Researcher: The target is a DUF3221 domain-containing protein from Fictibacillus.

Target sequence: MRYALILITINMLLFGCSSTTFFEGELLENKKVHLIVDCSDEVNRGENNVKDLGYLCKVVVTVKTVFLNENSEKINSEQLQNGANLKIVLYGPSKISKNVESREVEAKEIHMLTD

Starting nanobody: QVQLQESGGGLVQAGGSLRLSCAASGTISIVDVMGWYRQAPGKEREFVATITDSGVTFYADSVKGRFTISRDNAKNTVYLQMNSLKPEDTAVYYCAVLGYSRSFIEYWGQGTQVTVSS

Structure prediction before any mutation:
């Protein structure tokens, strides 16, 4: 039973890894109502020997979106600098892929990360 | 439909310079991000540089300080000035355009060959 549960869990993780509730990426530009973020690492997650292909995500920002610094303290979106590393928290599981439509996502939370 | 026309590739000696350009034409009314990517023989396509419509730039670490991206928004044209070229810069260089007219759209050019001889 325990080994069978482990095998099922491992298989679900391997096949379910294409979906995520968050991702990390570098901010290219803050356009206020959305961010342009390099999401290449998430697009390539689980791919064998895949190099960075420069995939960009449109991260939609609404009045409900919460911006946090590295200490989880609330900040204003104007404090996000180009080049900042961000954690983008989504409202639910999303598959972020090479399909361009999958790379437009709405942010629940945006965390500024330390290097 | 969007058409991308790259130009400026060629053969150059190491240490030399080339300037690439790419004009976007067609039905995109707004171009948000333009960029350059490259693919060497037997390797995956890799990011080189991007520039937004407001002029914000981002570079791959391997080209920082040697390459400069710029754009002319009126012509929807992006340029890549490549200085201090190395043999490892040898690749097909692709123009890319992302537009937001009604959807998130990604377009690629056909590529232009850059060959840097040692």
């Amino acid at each position: 039973m325990r080994y069978a549960l482990i095998l099922i869990t491992i298989n679900m993780l391997l096949f379910g890894c294409s979906s995520t509730t968050f991702f990390e990426g570098e901010l290219l530009e803050n356009k206020k109502v959305h961010l342009i973020v390099d999401c290449s690492d998430e697009v390539n997650r689980g791919e064998n020997n895949v190099k960075d292909l420069g995939y960009l995500c449109k991260v939609v920002v609404t009045v409900k979106t919460v911006f946090l610094n590295e200490n989880s303290e609330k900040i204003n979106s104007e404090q996000l600098q180009n080049g900042a590393n961000l954690k983008i928290v989504l409202y639910g599981p999303s598959k972020i892929s090479k399909n361009v439509e999958s790379r437009e996502v709405e942010a629940k939370e945006i965390h500024m990360l330390t290097d | 439909q969007v058409q991308l026309q790259e130009s400026g590739g060629g053969l150059v000696q190491a240490g030399g310079s080339l300037r690439l350009s790419c004009a976007a034409s067609g039905t995109i009314s707004i171009v948000d991000v333009m960029g350059w990517y490259r693919q060497a023989p037997g390797k995956e396509r890799e990011f080189v540089a991007t520039i937004t419509d407001s002029g914000v730039t981002f570079y791959a670490d391997s080209v920082k300080g040697r390459f400069t991206i710029s754009r002319d928004n009126a012509k929807n044209t992006v340029y890549l000035q490549m200085n201090s070229l190395k043999p490892e810069d040898t690749a097909v260089y692709y123009c890319a355009v992302l537009g937001y007219s009604r959807s998130f759209i990604e377009y690629w050019g056909q590529g232009t060959q850059v060959t840097v001889s040692s």

Modeller: Structures and outcomes here are computed rather than measured, with each effect resting on a structure prediction model's score for the interface.

Researcher: Numbering sequentially along each chain, what does F58K in the binder's CDR2 do?

Modeller: F58 has no assignable contacts, since the starting design lacks a reliable pose. The mutant is a better predicted binder and becomes the running best. Its lysine forms salt bridges with target E26 and D38, so a polar side chain probably suits this acidic patch.

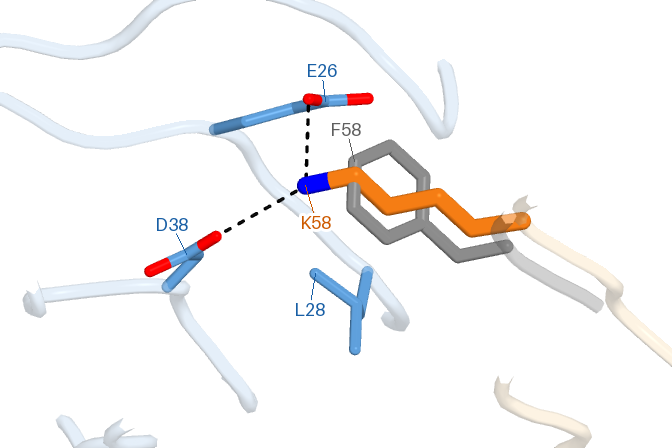
F58K beside target E26, L28 and D38, with the old side chain gray, the new one orange and target residues blue. The close-ups each come from a single predicted structure, whose polar contacts are dashed; the discussion ignores those that don't recur across predictions.

Researcher: What about Y100Q with F104I, in CDR3?

Modeller: Binder Y100 rests against target K58, and F104 against target C57, K58, V100, R103 and E104. The mutant is about level by the score and is not kept. Glutamine hydrogen-bonds to target K58, while isoleucine contacts target V100 and E104, with a backbone hydrogen bond to the latter. Another hydrophobic residue seems tolerable at binder position 104, though the mutations could offset each other.

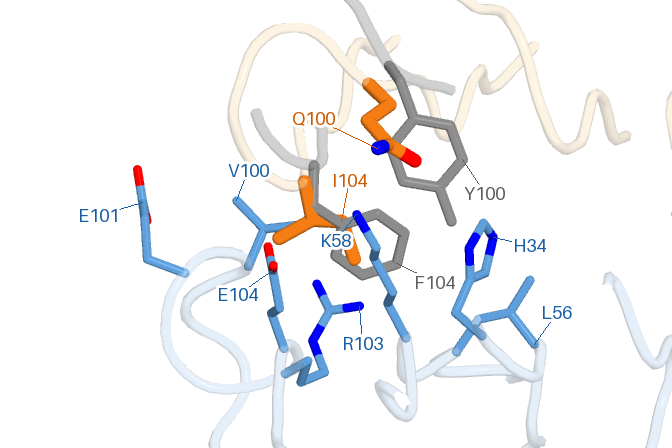
Y100Q and F104I with target H34, K58, V100, R103 and E104.

Researcher: And Y100A alone?

Modeller: This removes the ring lying against target K58. The result is superior by the score and is carried forward. Alanine sits against target H34 and makes a backbone hydrogen bond to target K58, suggesting that a small side chain lets the loop settle closer.

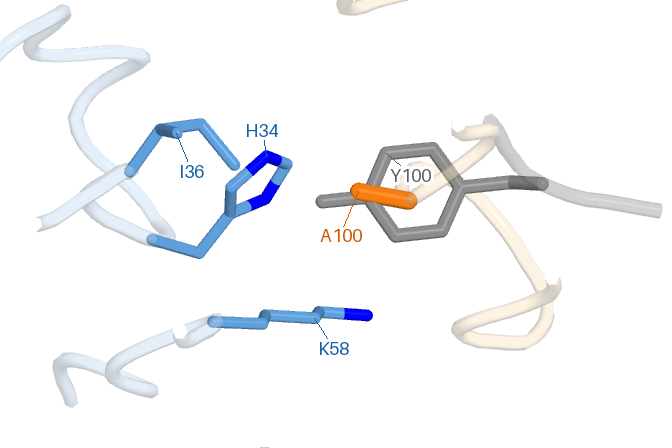
Y100A with target H34, I36 and K58.

Researcher: How does V33L in CDR1 fare?

Modeller: Binder V33 lies against target L56. Leucine gives a far poorer predicted binder, which cannot be placed with confidence. Both residues are hydrophobic, so the likely problem is leucine's length or shape.

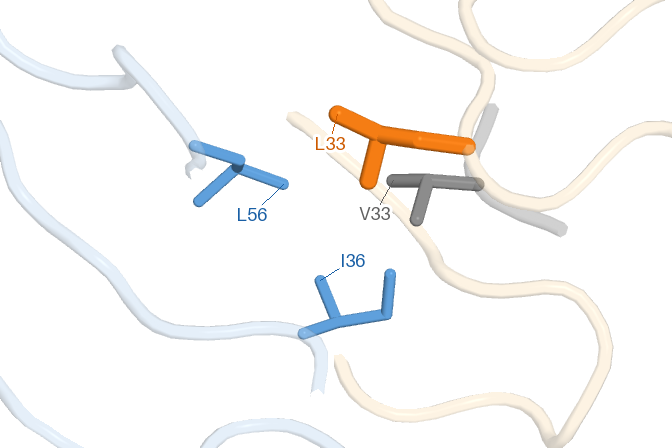
V33L with target I36 and L56.

Researcher: What happens with D53G in CDR2?

Modeller: Binder D53 forms a salt bridge with target K31 but sits near the like charge of target E29. By the score, the mutant is inferior. Glycine makes a backbone hydrogen bond to that glutamate, but the salt bridge goes, as does binder S54's hydrogen bond to target E29. The aspartate's pairing apparently outweighs its repulsion, and glycine may also loosen the loop.

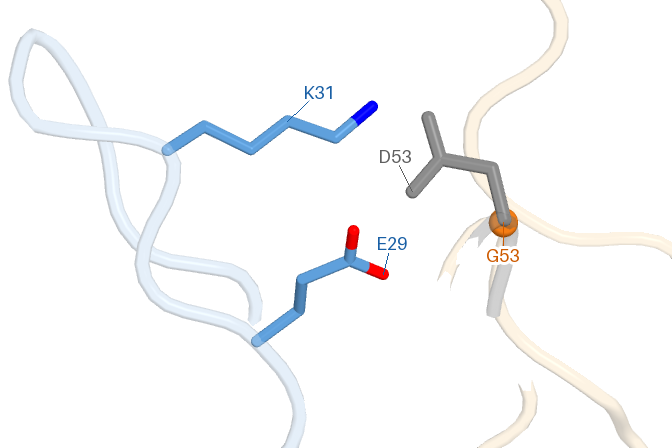
D53G with target E29 and K31.

Researcher: And F104E?

Modeller: In the running best, binder F104 nestles among target L56, C57, K58, V100, R103 and E104. This mutant is far inferior by the score. No dependable pose emerges, plausibly because a charge is costly to bury against these largely nonpolar contact surfaces.

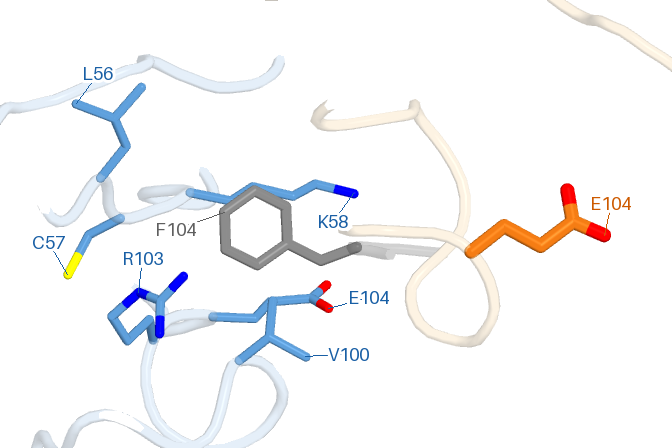
F104E overlaid on the earlier design's pose, with target L56, C57, K58, V100, R103 and E104.

Researcher: What does D32H in CDR1 do alongside T52K in CDR2?

Modeller: Binder D32 grazes target E29 and K31, while T52 lies against target E29 and hydrogen-bonds to it. The pair makes a poorer predicted binder. The pose changes, with histidine against target L28 and D38, hydrogen-bonded to the latter, and lysine just reaching target E26 and D38. Losing the threonine's bond may matter, but neither mutation is isolated.

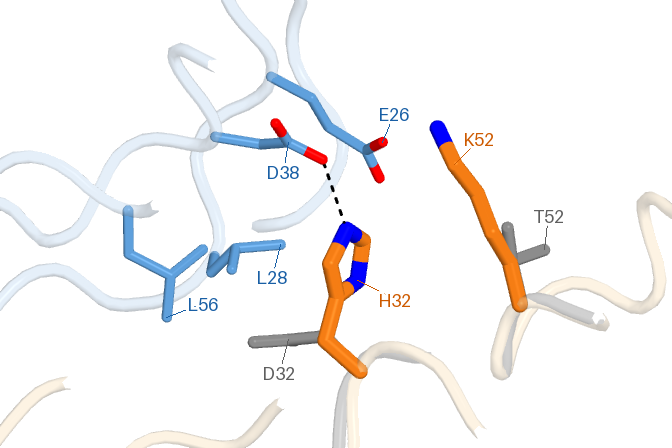
D32H and T52K with target E26, L28, D38 and L56, the old binder overlaid on the new pose.

Researcher: What about T52E with F104N?

Modeller: These replace the threonine bonded to target E29 and the ring among target L56, V100 and their neighbours. The score ranks the mutant as far inferior, and its placement is uncertain. Glutamate could repel target E29, and asparagine could be too polar for the ring's site; either might suffice.

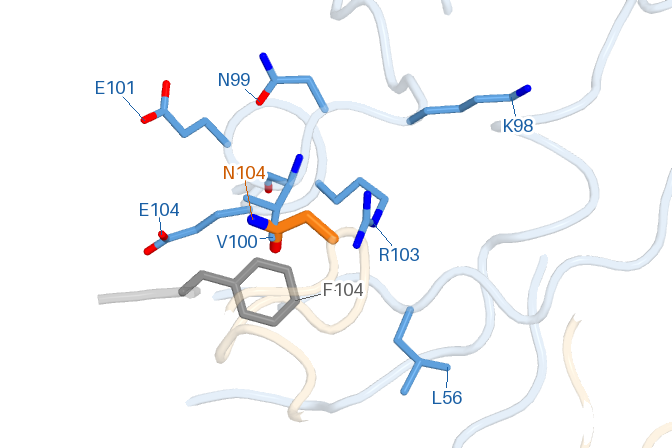
F104N overlaid on the earlier design's pose, with target L56, V100, R103 and E104.

Researcher: How do S29E in CDR1 and S103R and I105S in CDR3 fare together?

Modeller: None of the old residues touches the target consistently. The mutant is a better predicted binder, so all three mutations join the running best. Binder R103 forms a salt bridge with target E101, binder S105 brushes target V100, and binder E29 has no steady partner. The salt bridge is a plausible contributor, but the credit cannot be divided.

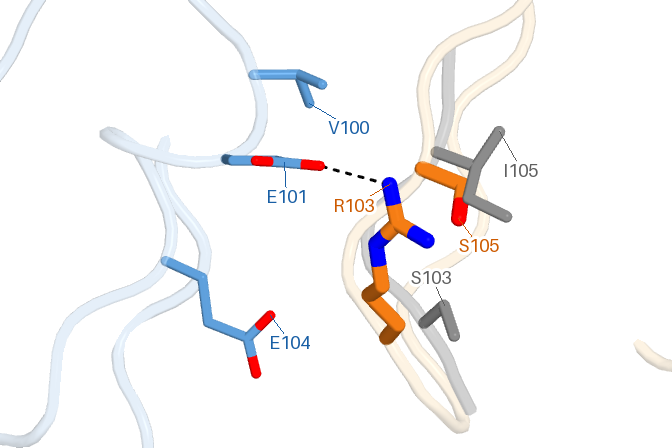
S103R and I105S with target V100, E101 and E104.

Researcher: And V56S in CDR2?

Modeller: Binder V56 lightly touches target L28 and N82. Serine is inferior by the score, even though it hydrogen-bonds to target N82 and binder T52 gains contact with target L28. Perhaps a bond that competes with water is worth less here than valine's nonpolar surface.

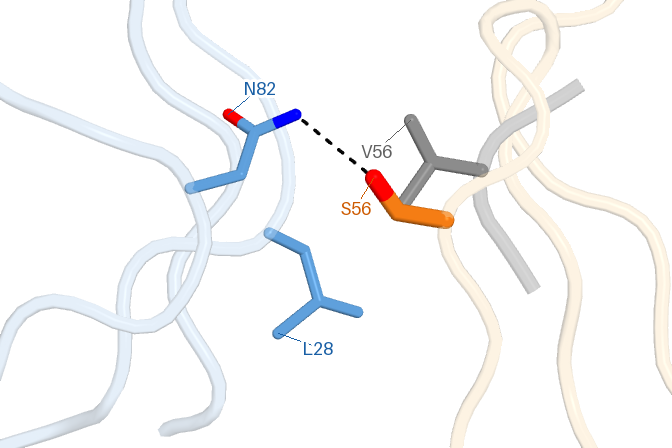
V56S with target L28 and N82.

Researcher: What comes of D32F with S105F and E106D in CDR3?

Modeller: Binder D32 skims target K31 and H34, and S105 skims target V100. Binder E106 rests on that valine and forms a salt bridge with target R103. Together the mutations yield a much poorer predicted binder, with no trustworthy pose. The rings may crowd the interface, or the shorter aspartate may fall short of its partner.

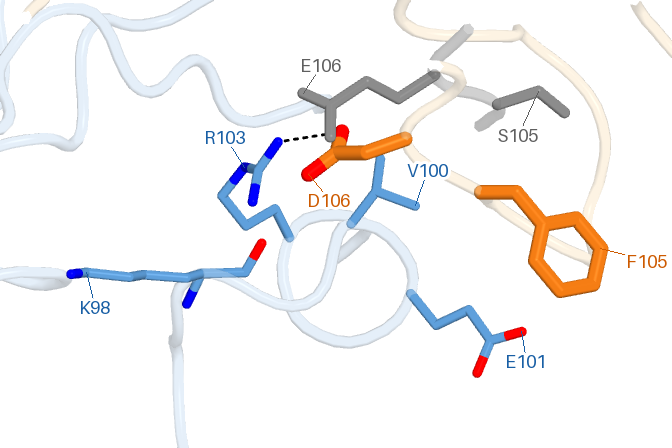
E106D and S105F with target K98, V100, E101 and R103.

Researcher: What about K58Q in CDR2 with G99I in CDR3?

Modeller: Binder K58 holds the salt bridges to target E26 and D38, while G99 has no consistent contact. This mutant is superior by the score and becomes the running best. Glutamine lies against target L28 and hydrogen-bonds to target D38, so a positive charge seems unnecessary. Binder D32 gains a hydrogen bond to target H34, and binder D53 a backbone one to target E29. Isoleucine finds no steady partner but could shape CDR3, so either mutation may be responsible.

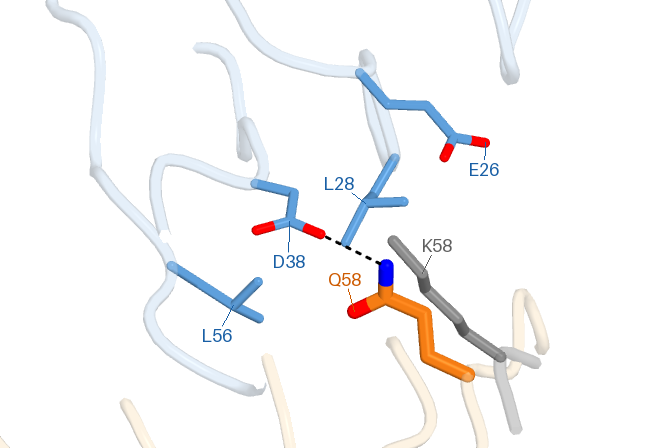
K58Q with target E26, L28, D38 and L56.

Researcher: What does A100Y do in this background?

Modeller: Binder A100 contacts target H34 and K58, with a backbone hydrogen bond to the latter. Restoring tyrosine makes a far poorer predicted binder. It keeps those contacts and adds target I36, but the newly gained bonds from binder D32 and D53 vanish, along with binder R102's backbone hydrogen bond to target K58. The bulky ring probably nudges its neighbours out of place.

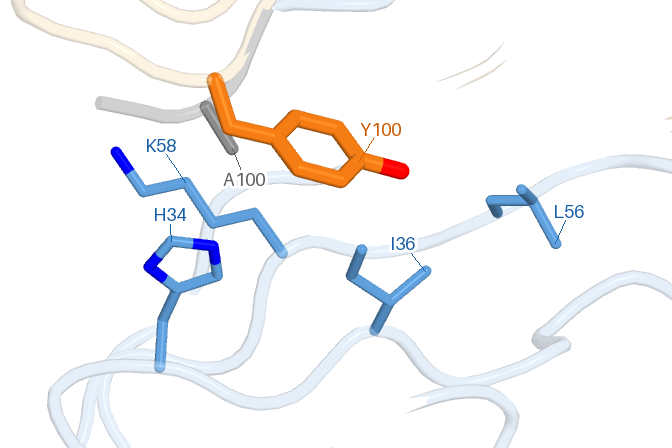
A100Y with target H34, I36, L56 and K58.

Researcher: And F104H?

Modeller: Binder F104 occupies the same site, now with a backbone hydrogen bond to target E104. Histidine is far inferior by the score, leaving no convincing pose. A ring alone seems insufficient, and hydrophobicity is the likelier requirement.

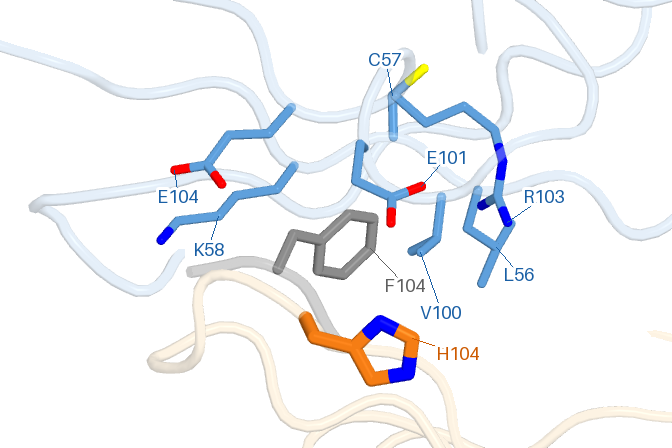
F104H overlaid on the earlier design's pose, with target L56, C57, K58, V100, R103 and E104.

Researcher: How about A100Q with S105M?

Modeller: Binder A100 sits against target H34 and K58, and S105 just reaches target V100. The mutant is a much poorer predicted binder. Glutamine touches both of alanine's partners and hydrogen-bonds to target H34, while methionine has no stable contact. Binder D32 gains a salt bridge with target K31, but the bonds lost with A100Y disappear again. That echo suggests crowding at binder position 100, although S105M may contribute.

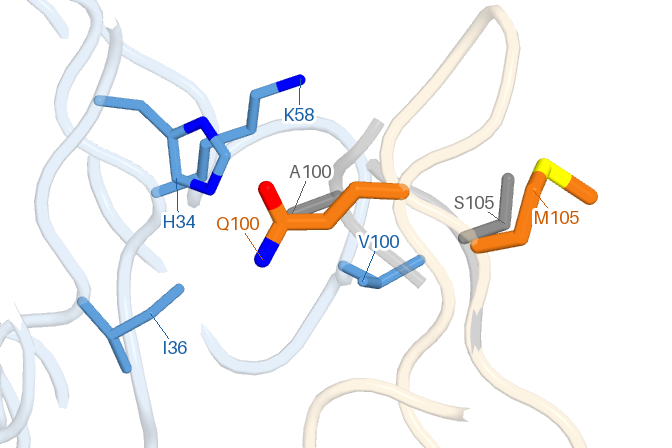
A100Q and S105M with target H34, I36, K58 and V100.

Researcher: What about S54A in CDR2 with S101T and R103H in CDR3?

Modeller: Binder S54, S101 and R103 now only graze target E29, K58 and E104, respectively. By the score, the combination is inferior. The replacements keep those light contacts, while binder D32 loses its hydrogen bond to target H34 and D53 its backbone bond to target E29. Contacts at the mutated sites do not explain the decline.

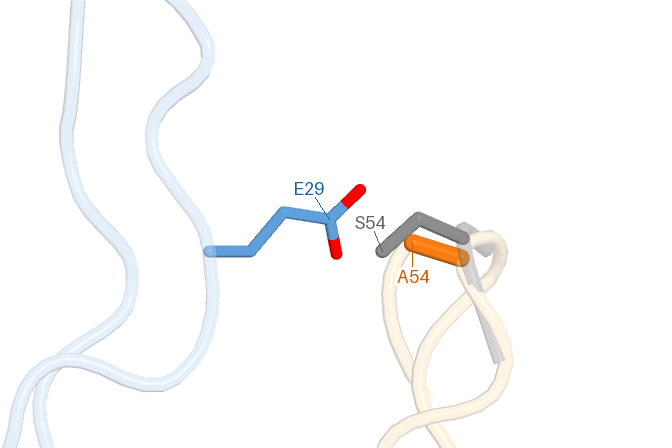
S54A with target E29.

Researcher: And D32N?

Modeller: Binder D32 hydrogen-bonds to target H34. Asparagine gives a comparable predicted binder, so the running best stands. It only brushes target E29, K31 and H34, and binder D53 loses its backbone bond to target E29. Those hydrogen bonds thus look dispensable, and their loss alone probably does not explain the earlier declines.

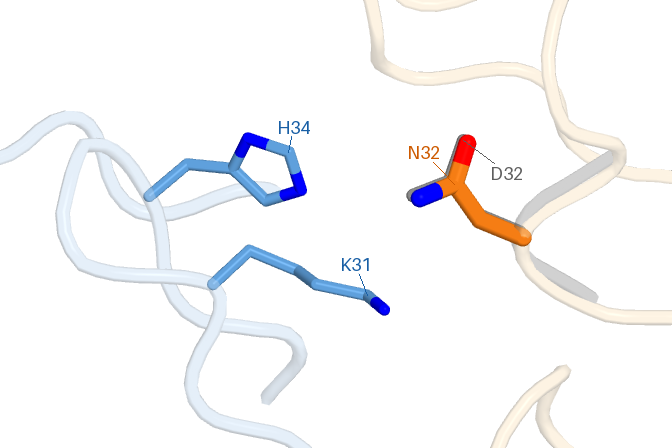
D32N with target K31 and H34.

Researcher: Which design is best overall?

Modeller: The one carrying S29E, F58Q, G99I, Y100A, S103R and I105S. It is a far better predicted binder than the start, with a confidently modelled interface.

Its sequence: QVQLQESGGGLVQAGGSLRLSCAASGTIEIVDVMGWYRQAPGKEREFVATITDSGVTQYADSVKGRFTISRDNAKNTVYLQMNSLKPEDTAVYYCAVLIASRRFSEYWGQGTQVTVSS

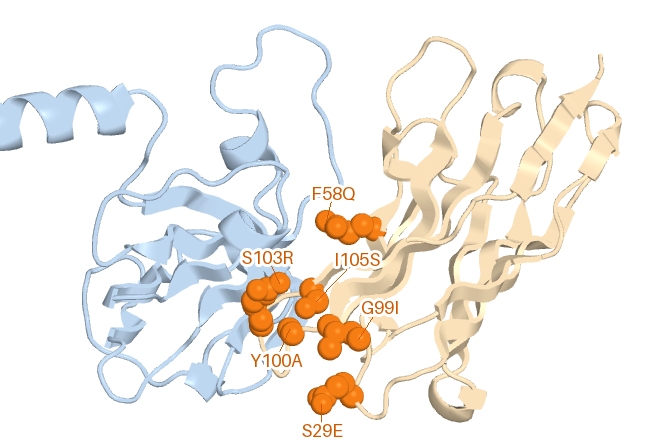
The whole final complex, with the target pale blue, the binder pale orange and side chains that differ from the start as orange spheres.

Researcher: What does this target want from a binder?

Modeller: In CDR3, the predictions favor a hydrophobic residue at binder position 104, with phenylalanine best supported, among target L56, C57, K58, V100, R103 and E104. They also favor a small residue at binder position 100, letting the loop's backbone bond to target K58. Elsewhere on the binder, they favor valine at 33 against target L56, aspartate at 53 for target K31, valine at 56 beside target L28, and a polar hydrogen-bond donor at 58 for target D38.

The modelled interface also pairs binder T52 with target E29, and binder E106 with target V100 and R103, though neither is mutated alone. Binder L98 rests on target L56, the binder's framework F47 covers target L53 and G54, and its Y37 hydrogen-bonds to that glycine's backbone; their importance is untested.

On the binder, the predictions disfavor polar or charged residues at 104, bulk at 100, leucine at 33, glycine at 53 and serine at 56, even where the replacement offers a new contact.